Designing a nanobody against a Methanobrevibacter DUF4325 protein

The target is a DUF4325 domain-containing protein from Methanobrevibacter. Its sequence, which may cover only one domain, is: MINEIKLADTINSNLGMRFAAEDLFNNLINDAPEIVMNFENVNFMSRSFAQEYVYQKEKNNSITIIEKNMPQNVKEMINIVISSLDD

The binder is a 118-residue nanobody with this starting sequence: QVQLVEYGGGSVQAGGYLRLSCVASGSKFRFYSMGWYRQAPGKERELVASITSGGRTNYADSVKGRFTISRDNAKNTVYLQMNSLKPEDTAVYYCAADLTEVIPPDYWGQGTQVTVSS

The two are predicted to dock like this:
């Protein structure tokens, strides 16, 4: 059971590509009740990565995702993406 | 950009109960982790309970079994049910919000006073 993913180590310190966000979620172990997404050493998240990340989180709502160490610039990009959602 | 307003504070006798609520506005509430902090006079503000966007809860040891945090995403509201209240629960209670972790949170409410008399 894998409970924590260090995104900078697993992907890159610059989270730039939509495909990388898709791949992250496609490789999750779904029998874990919780997955920690650890943003330690992440420097950057592109809008396209953020869009896919938010989409995948909502799509995979049966898994509890806990984000840790998210830097403020990444929080701001996520806020931009969630604010643009059509609810 | 997130505004938080607490309701439900007041005075109660020891052994009593209160329910606090916090209404959030200004962003998409369902994506936020929420928490309740409290600060007694002369003490540091401390986390009492938290709930993630996905519903996972955590509690301070001093309130486990007595307090329950919950959320209603349709109403943009987080609650703190406080049972078996003790004089040491007397404090200003603050709602807190963050996209990820409420330790520390990015957003605070104004606070609501809870007073538990013997």
């Amino acid at each position: 059971m894998i409970n924590e993913i260090k995104l900078a180590d697993t992907i890159n310190s610059n989270l730039g590509m939509r495909f990388a966000a898709e791949d992250l979620f496609n490789n999750l172990i779904n029998d874990a009740p919780e997955i920690v997404m650890n943003f330690e050493n992440v420097n950057f998240m592109s809008r396209s990565f953020a869009q896919e990340y938010v989409y995948q989180k909502e799509k995979n709502n049966s898994i509890t995702i806990i984000e840790k160490n998210m830097p403020q610039n990444v929080k701001e990009m996520i806020n931009i993406v969630i604010s643009s959602l059509d609810d | 950009q997130v505004q938080l307003v607490e309701y439900g504070g007041g005075s109660v006798q020891a052994g009593g109960y209160l329910r606090l609520s916090c209404v959030a506005s200004g962003s998409k509430f369902r994506f936020y982790s929420m928490g309740w902090y409290r600060q007694a006079p002369g003490k540091e503000r401390e986390l009492v309970a938290s709930i993630t966007s996905g519903g996972r809860t955590n509690y301070a040891d001093s309130v486990k079994g007595r307090f329950t945090i919950s959320r209603d995403n349709a109403k943009n509201t987080v609650y703190l049910q406080m049972n078996s209240l003790k004089p040491e629960d007397t404090a200003v209670y603050y709602c807190a919000a963050d996209l990820t972790e409420v330790i520390p949170p990015d957003y605070w409410g104004q606070g609501t006073q809870v007073t538990v008399s013997s």

Numbering is sequential along each chain and follows no antibody scheme. Nothing here is measured: all structures and effects on binding are a model's predictions.

The target site combines hydrophobic residues, including V54, M70, I78, I82 and L85, with charged ones, including E34, E58 and K75. The binder meets it with all three loops, CDR1, CDR2 and CDR3. Each variant edits the best binder so far, called the parent sequence.

Variant 1 makes L99→F, E101→D and P104→N in CDR3. L99 rests against target K75 and I78, E101 meets target K68 and the N69 backbone, and P104 has no steady partner. Following these edits, the complex shows about the same predicted binding, and they are not kept. F99 reaches target Y53, E67, M70, I78 and I82, N104 grazes target K75, and D101 loses contact. Gains and losses may cancel.

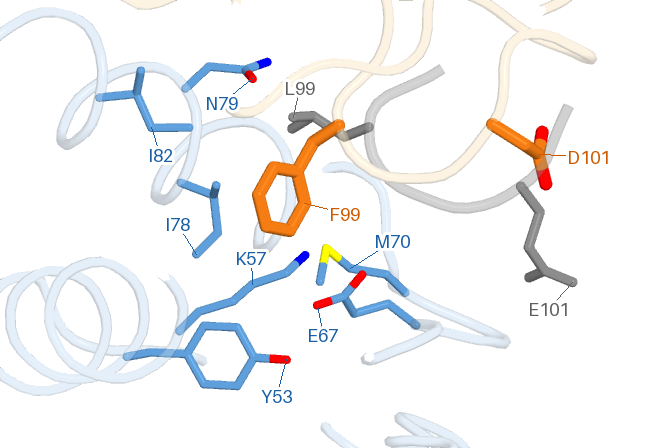
L99→F and E101→D near target Y53, E67, M70, I78 and I82, with old side chains gray, new ones orange and target residues blue. Dashes in these pictures mark polar contacts in a single prediction; some don't hold up in repeat predictions, and the text doesn't count them.

Variant 2 combines F31→Y and Y32→M in CDR1 with T100→R in CDR3. F31 lies against target V54, E58, I82 and L85, Y32 hydrogen-bonds to target N79, and T100 touches target E67 and M70. Relative to the parent sequence, predicted binding deteriorates sharply. The model cannot place this variant reliably, so its contacts are unknown. A hydroxyl at position 31 may suit the largely hydrophobic surroundings poorly, but any of the edits could be responsible.

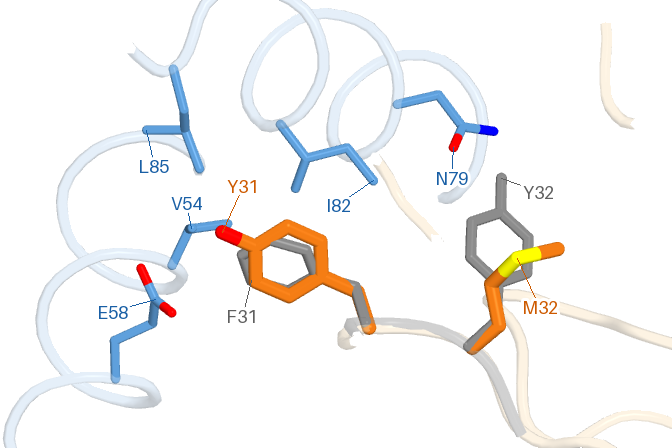
F31→Y and Y32→M, laid onto the parent's pose, with target V54, E58, N79, I82 and L85.

Variant 3 joins G54→N in CDR2 to L99→F and P104→N. G54 only brushes target T64, L99 contacts target K75 and I78, and P104 is unengaged. The variant's predicted affinity increases, and it becomes the parent sequence. N54 hydrogen-bonds to target T64 and the backbone of N61 and I63. F99 nestles among target Y53, V54, K57, M70, I78 and I82, and N104 forms a backbone hydrogen bond with target K75. An amide matching a polar loop and a ring covering hydrophobic surface plausibly outweigh binder E101's loss of target K68 and N69.

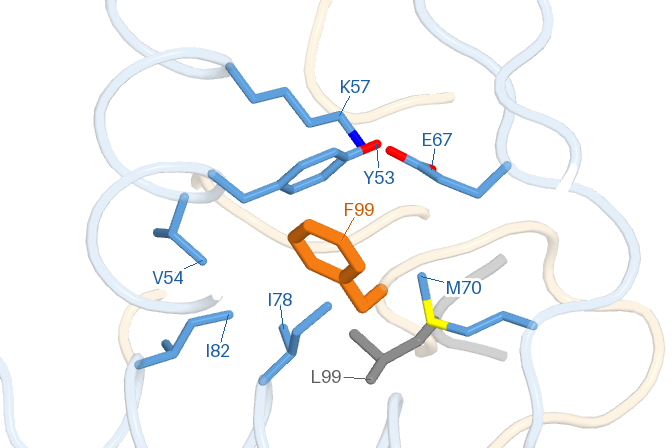
L99→F among target Y53, V54, K57, M70, I78 and I82.

Variant 4 makes S53→P in CDR2, with D106→Y and Y107→L in CDR3. S53 grazes target K57, and Y107 leans on target N79. D106 forms a salt bridge with target K75 and hydrogen-bonds to Q72 and N79. With the parent sequence as the baseline, these edits greatly lower predicted affinity. Y106 merely rests against target N79, while P53 and L107 lack steady partners. Binder R56 also loses its salt bridge to target E34, so both the missing charge and a disturbed CDR2 may contribute.

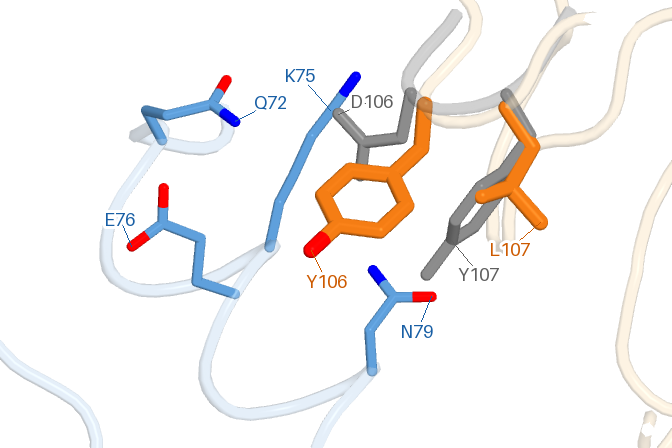
D106→Y and Y107→L beside target Q72, K75, E76 and N79.

Variant 5 makes E101→D alone, where the glutamate now touches target I66. Modeling suggests that the binder roughly retains its affinity, and the parent sequence stays. The shorter D101 just reaches target E67, so the acid's length seems unimportant here. This variant differs from variant 1 only by G54→N, which points to N54 as a source of the earlier gain.

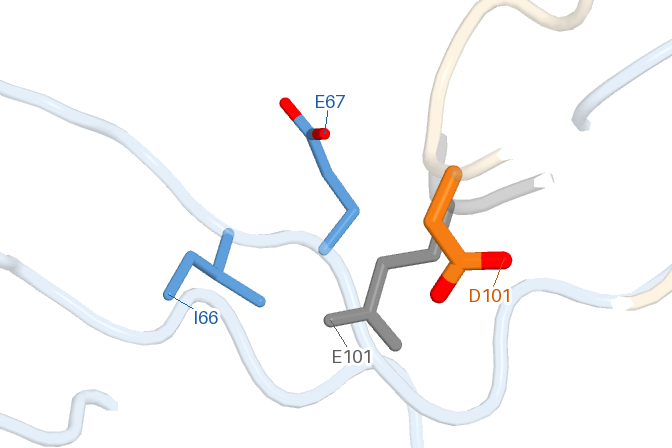
E101→D beside target I66 and E67.

Variant 6 edits CDR1 with S27→D, F31→L and Y32→L. S27 has no steady partner, F31 covers target V54, E58, I82 and L85, and Y32 meets target N79 and I82. These edits are expected to weaken the complex greatly. L31 keeps only target E58 and I82, and neither D27 nor L32 holds a contact. Leucine probably covers this surface less well than the rings, and it cannot supply tyrosine's hydrogen bond.

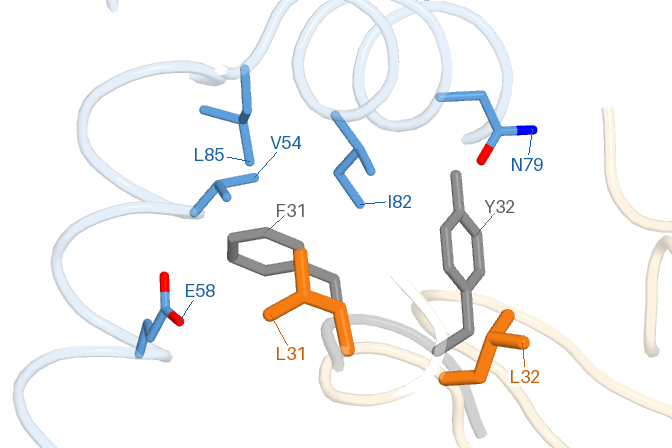
F31→L and Y32→L with target V54, E58, N79, I82 and L85.

Variant 7 makes R56→H, D98→E and T100→L. R56 in CDR2 pairs with target E34 and touches T64, D98 in CDR3 pairs with target K75, and T100 contacts target E67, M70 and K75. Following these edits, the complex shows severely impaired binding in the model. No dependable arrangement emerges. Histidine is shorter than arginine and mostly neutral, and glutamate moves the charge outward, so both salt bridges may suffer.

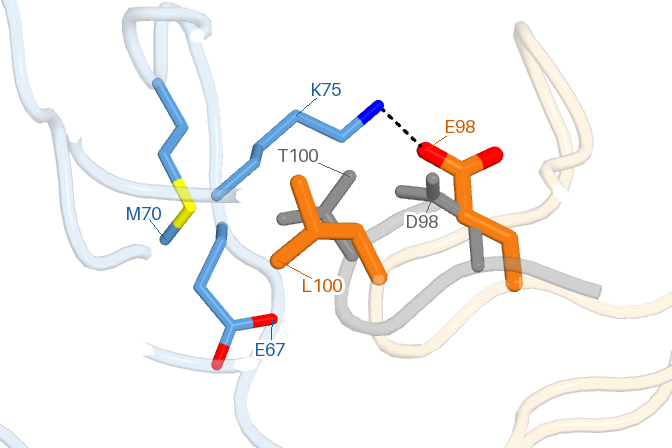
T100→L and D98→E with target E67, M70 and K75.

Variant 8 makes R30→K, N54→H and F99→W. R30 in CDR1 forms salt bridges with target E58 and D87, N54 holds the target loop from N61 to T64, and F99 occupies the patch around target M70 and I78. Relative to the parent sequence, predicted binding deteriorates greatly. The placement is too uncertain to read contacts from. Tryptophan may be too bulky, though its effect cannot be separated from the others.

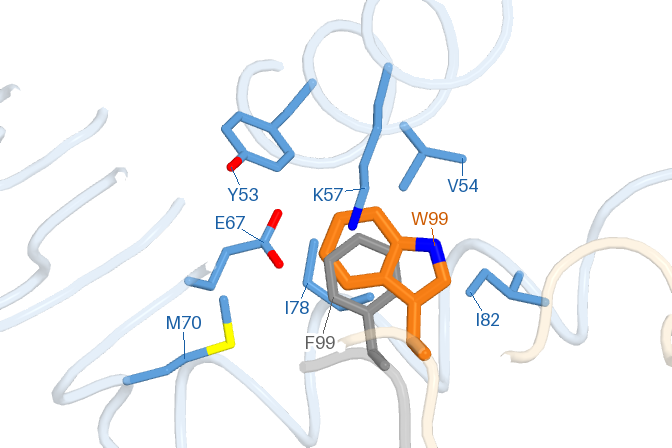
F99→W among target Y53, V54, M70, I78 and I82.

Variant 9 combines F31→Y, R56→P and F99→H. Both phenylalanines lie on hydrophobic surface around target I82, and R56 pairs with target E34. The variant's predicted affinity decreases steeply. Again the model settles on no trustworthy placement. Both rings become more polar, while proline removes a charge and constrains the backbone, and any of these changes could be costly.

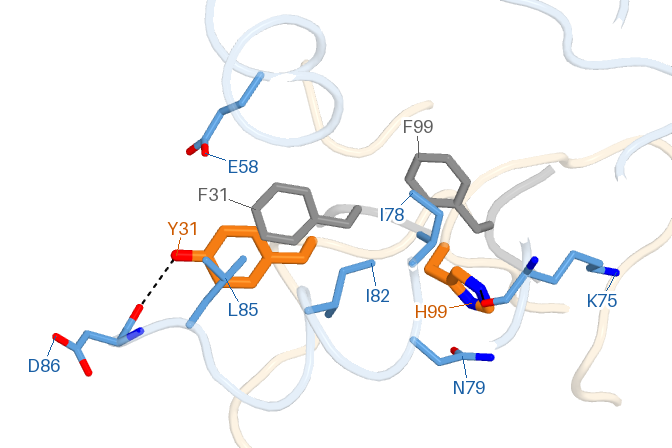
F99→H and F31→Y with target E58, K75, I78, I82 and L85.

Variant 10 makes T100→S, E101→D and Y107→F. T100 touches target E67, M70 and K75, E101 touches target I66, and Y107 touches target N79. With the parent sequence as the baseline, these edits raise predicted affinity, and all are carried forward. S100 keeps target E67, D101 skims target I66 through K68, and F107 stays on target N79. Binder D106 now also nestles against target K75, perhaps because serine leaves more room. E101→D alone changes little, but the contacts do not settle which edit matters.

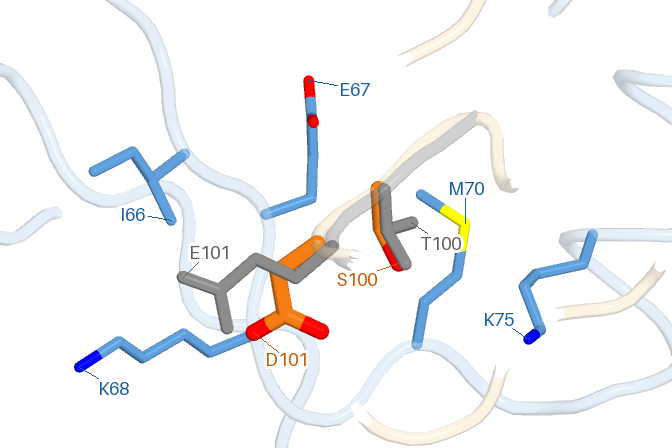
T100→S and E101→D with target I66, E67, K68, M70 and K75.

Variant 11 makes D98→S, replacing an acid that lies against target K75 in a salt bridge. Modeling suggests that the binder loses affinity. S98 has no steady partner, and binder D106 loses its hydrogen bond to target Q72 and its close fit against K75. This isolated edit suggests that D98 both attracts the lysine and organizes the neighboring contacts.

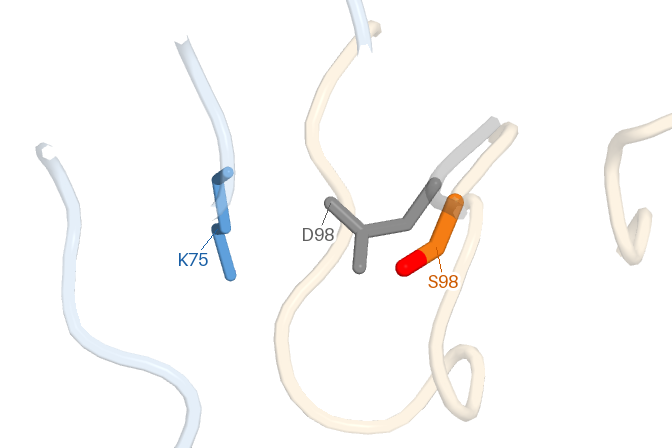
D98→S beside target K75.

Variant 12 makes S27→I, where the serine lightly brushes target I82 and S83. The edit is expected to strengthen the complex, and it enters the parent sequence. I27 itself has no steady target contact, so its contacts do not explain the gain. The effect may be indirect: binder S100 gains target M70, and binder D101 gains target K68 and a backbone-to-backbone hydrogen bond with E67. Meanwhile, binder F99 and F107 ease away from target V54 and N79, respectively.

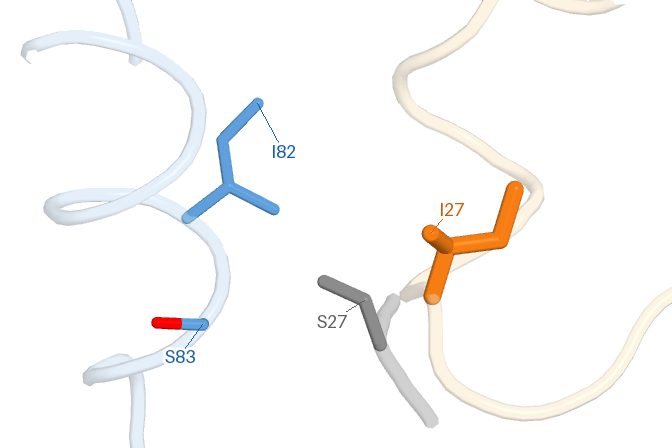
S27→I near target I82 and S83.

Variant 13 makes K28→R, D98→I and D106→E. K28 in CDR1 lies along target I82, L85 and D87 and hydrogen-bonds to the backbone of S83 and L85. Both binder aspartates pair with target K75. Following these edits, the complex shows greatly impaired predicted binding. The binder cannot be placed with confidence. Losing the acid at position 98 probably contributes, as in variant 11, although the other edits may matter despite preserving charge.

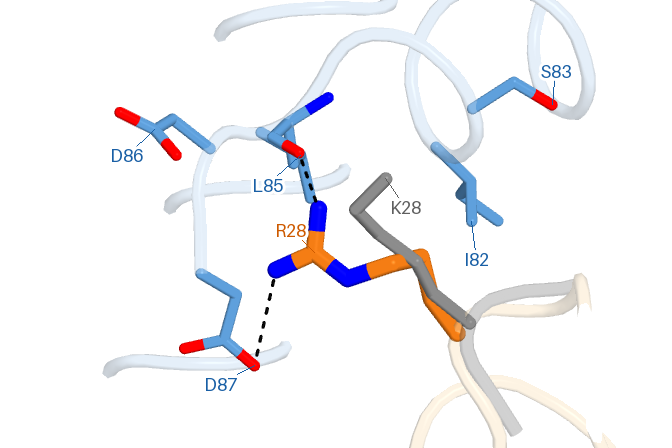
K28→R with target I82, S83, L85, D86 and D87.

Variant 14 makes R30→V, F99→L and F107→Y. R30 pairs with target E58, F99 contacts target Y53, E67, M70, I78 and I82, and F107 grazes target N79. Relative to the parent sequence, predicted binding deteriorates sharply. V30 and Y107 hold no steady contact, and L99 reaches only target K75 and I78. A lost salt bridge and reduced hydrophobic coverage are likely causes.

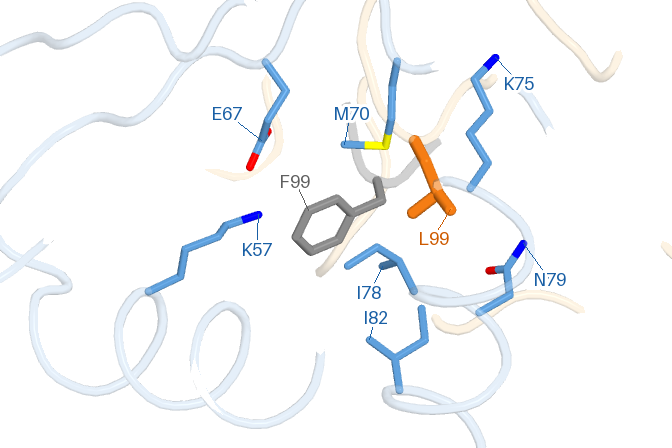
F99→L among target E67, M70, K75, I78 and I82.

Variant 15 makes Y32→H, T52→M and D101→Y. Y32 meets target N79 and I82, T52 in CDR2 skims target T64 and I66, and D101 engages target K68 and the E67 backbone. The variant's predicted affinity decreases greatly. M52 settles against target T64, but H32 disengages and Y101 only brushes target I66. The methionine contact apparently cannot make up for the lost hydrogen bonds and packing.

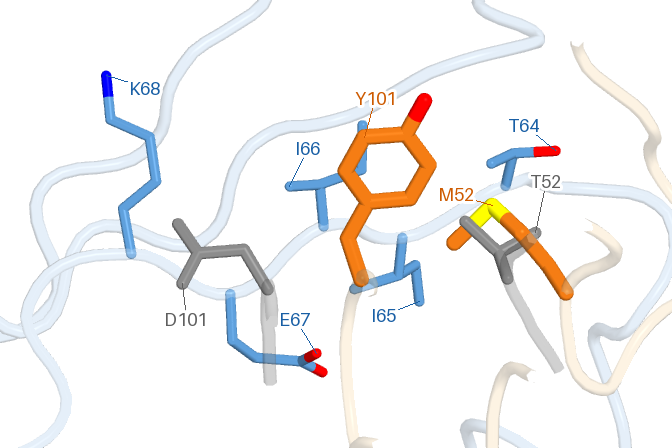
D101→Y and T52→M along target T64 through K68.

Variant 16 makes F107→P, where the ring has only a glancing contact with target N79. With the parent sequence as the baseline, the edit greatly lowers predicted affinity. P107 has no steady partner, and neighboring binder D106 loses its salt bridge to target K75 and its hydrogen bond to Q72. Proline probably distorts the backbone that positions D106, so even a residue with little contact can matter.

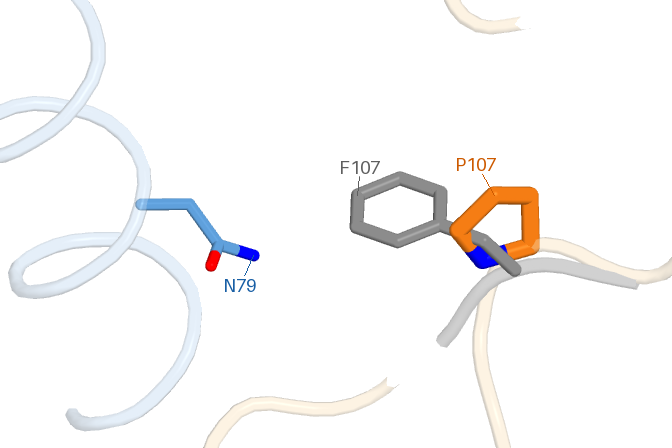
F107→P beside target N79.

The best design is variant 12, predicted to bind far better than the start. It carries S27→I, G54→N, L99→F, T100→S, E101→D, P104→N and Y107→F.

Its sequence is: QVQLVEYGGGSVQAGGYLRLSCVASGIKFRFYSMGWYRQAPGKERELVASITSNGRTNYADSVKGRFTISRDNAKNTVYLQMNSLKPEDTAVYYCAADFSDVINPDFWGQGTQVTVSS

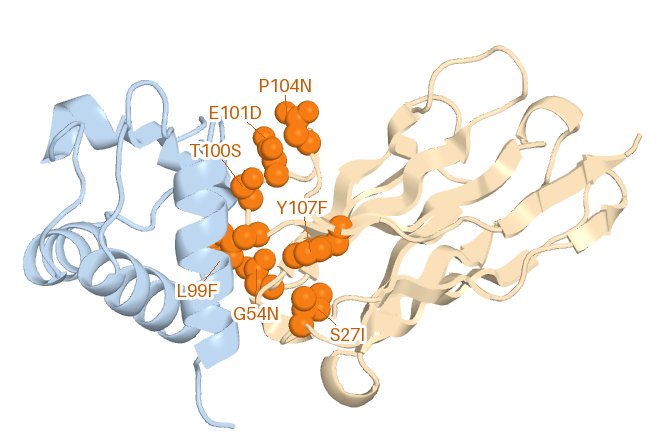
The whole final complex, with the target pale blue, the binder pale orange and side chains that differ from the start as orange spheres.

For this target, the predictions favor aromatic rings on the hydrophobic surface, surrounded by matched polar groups. Binder F31 and F99 cover the region around target I82, with Y32 adding a hydrogen bond to target N79. Aspartates at binder positions 98 and 106 engage target K75, and arginines at 30 and 56 pair with target E58 and E34. Binder N54 hydrogen-bonds to the target loop around T64, and binder K28 to the backbone near the target's C-terminus. Isoleucine at binder position 27 is also favored, for unclear reasons.

The predictions most directly discourage removing the acid at binder position 98 or putting proline at 107. They also disfavor replacing the rings at 31, 32 and 99 or altering the other charged anchors, although that evidence comes from combined edits and cannot be assigned to any one position.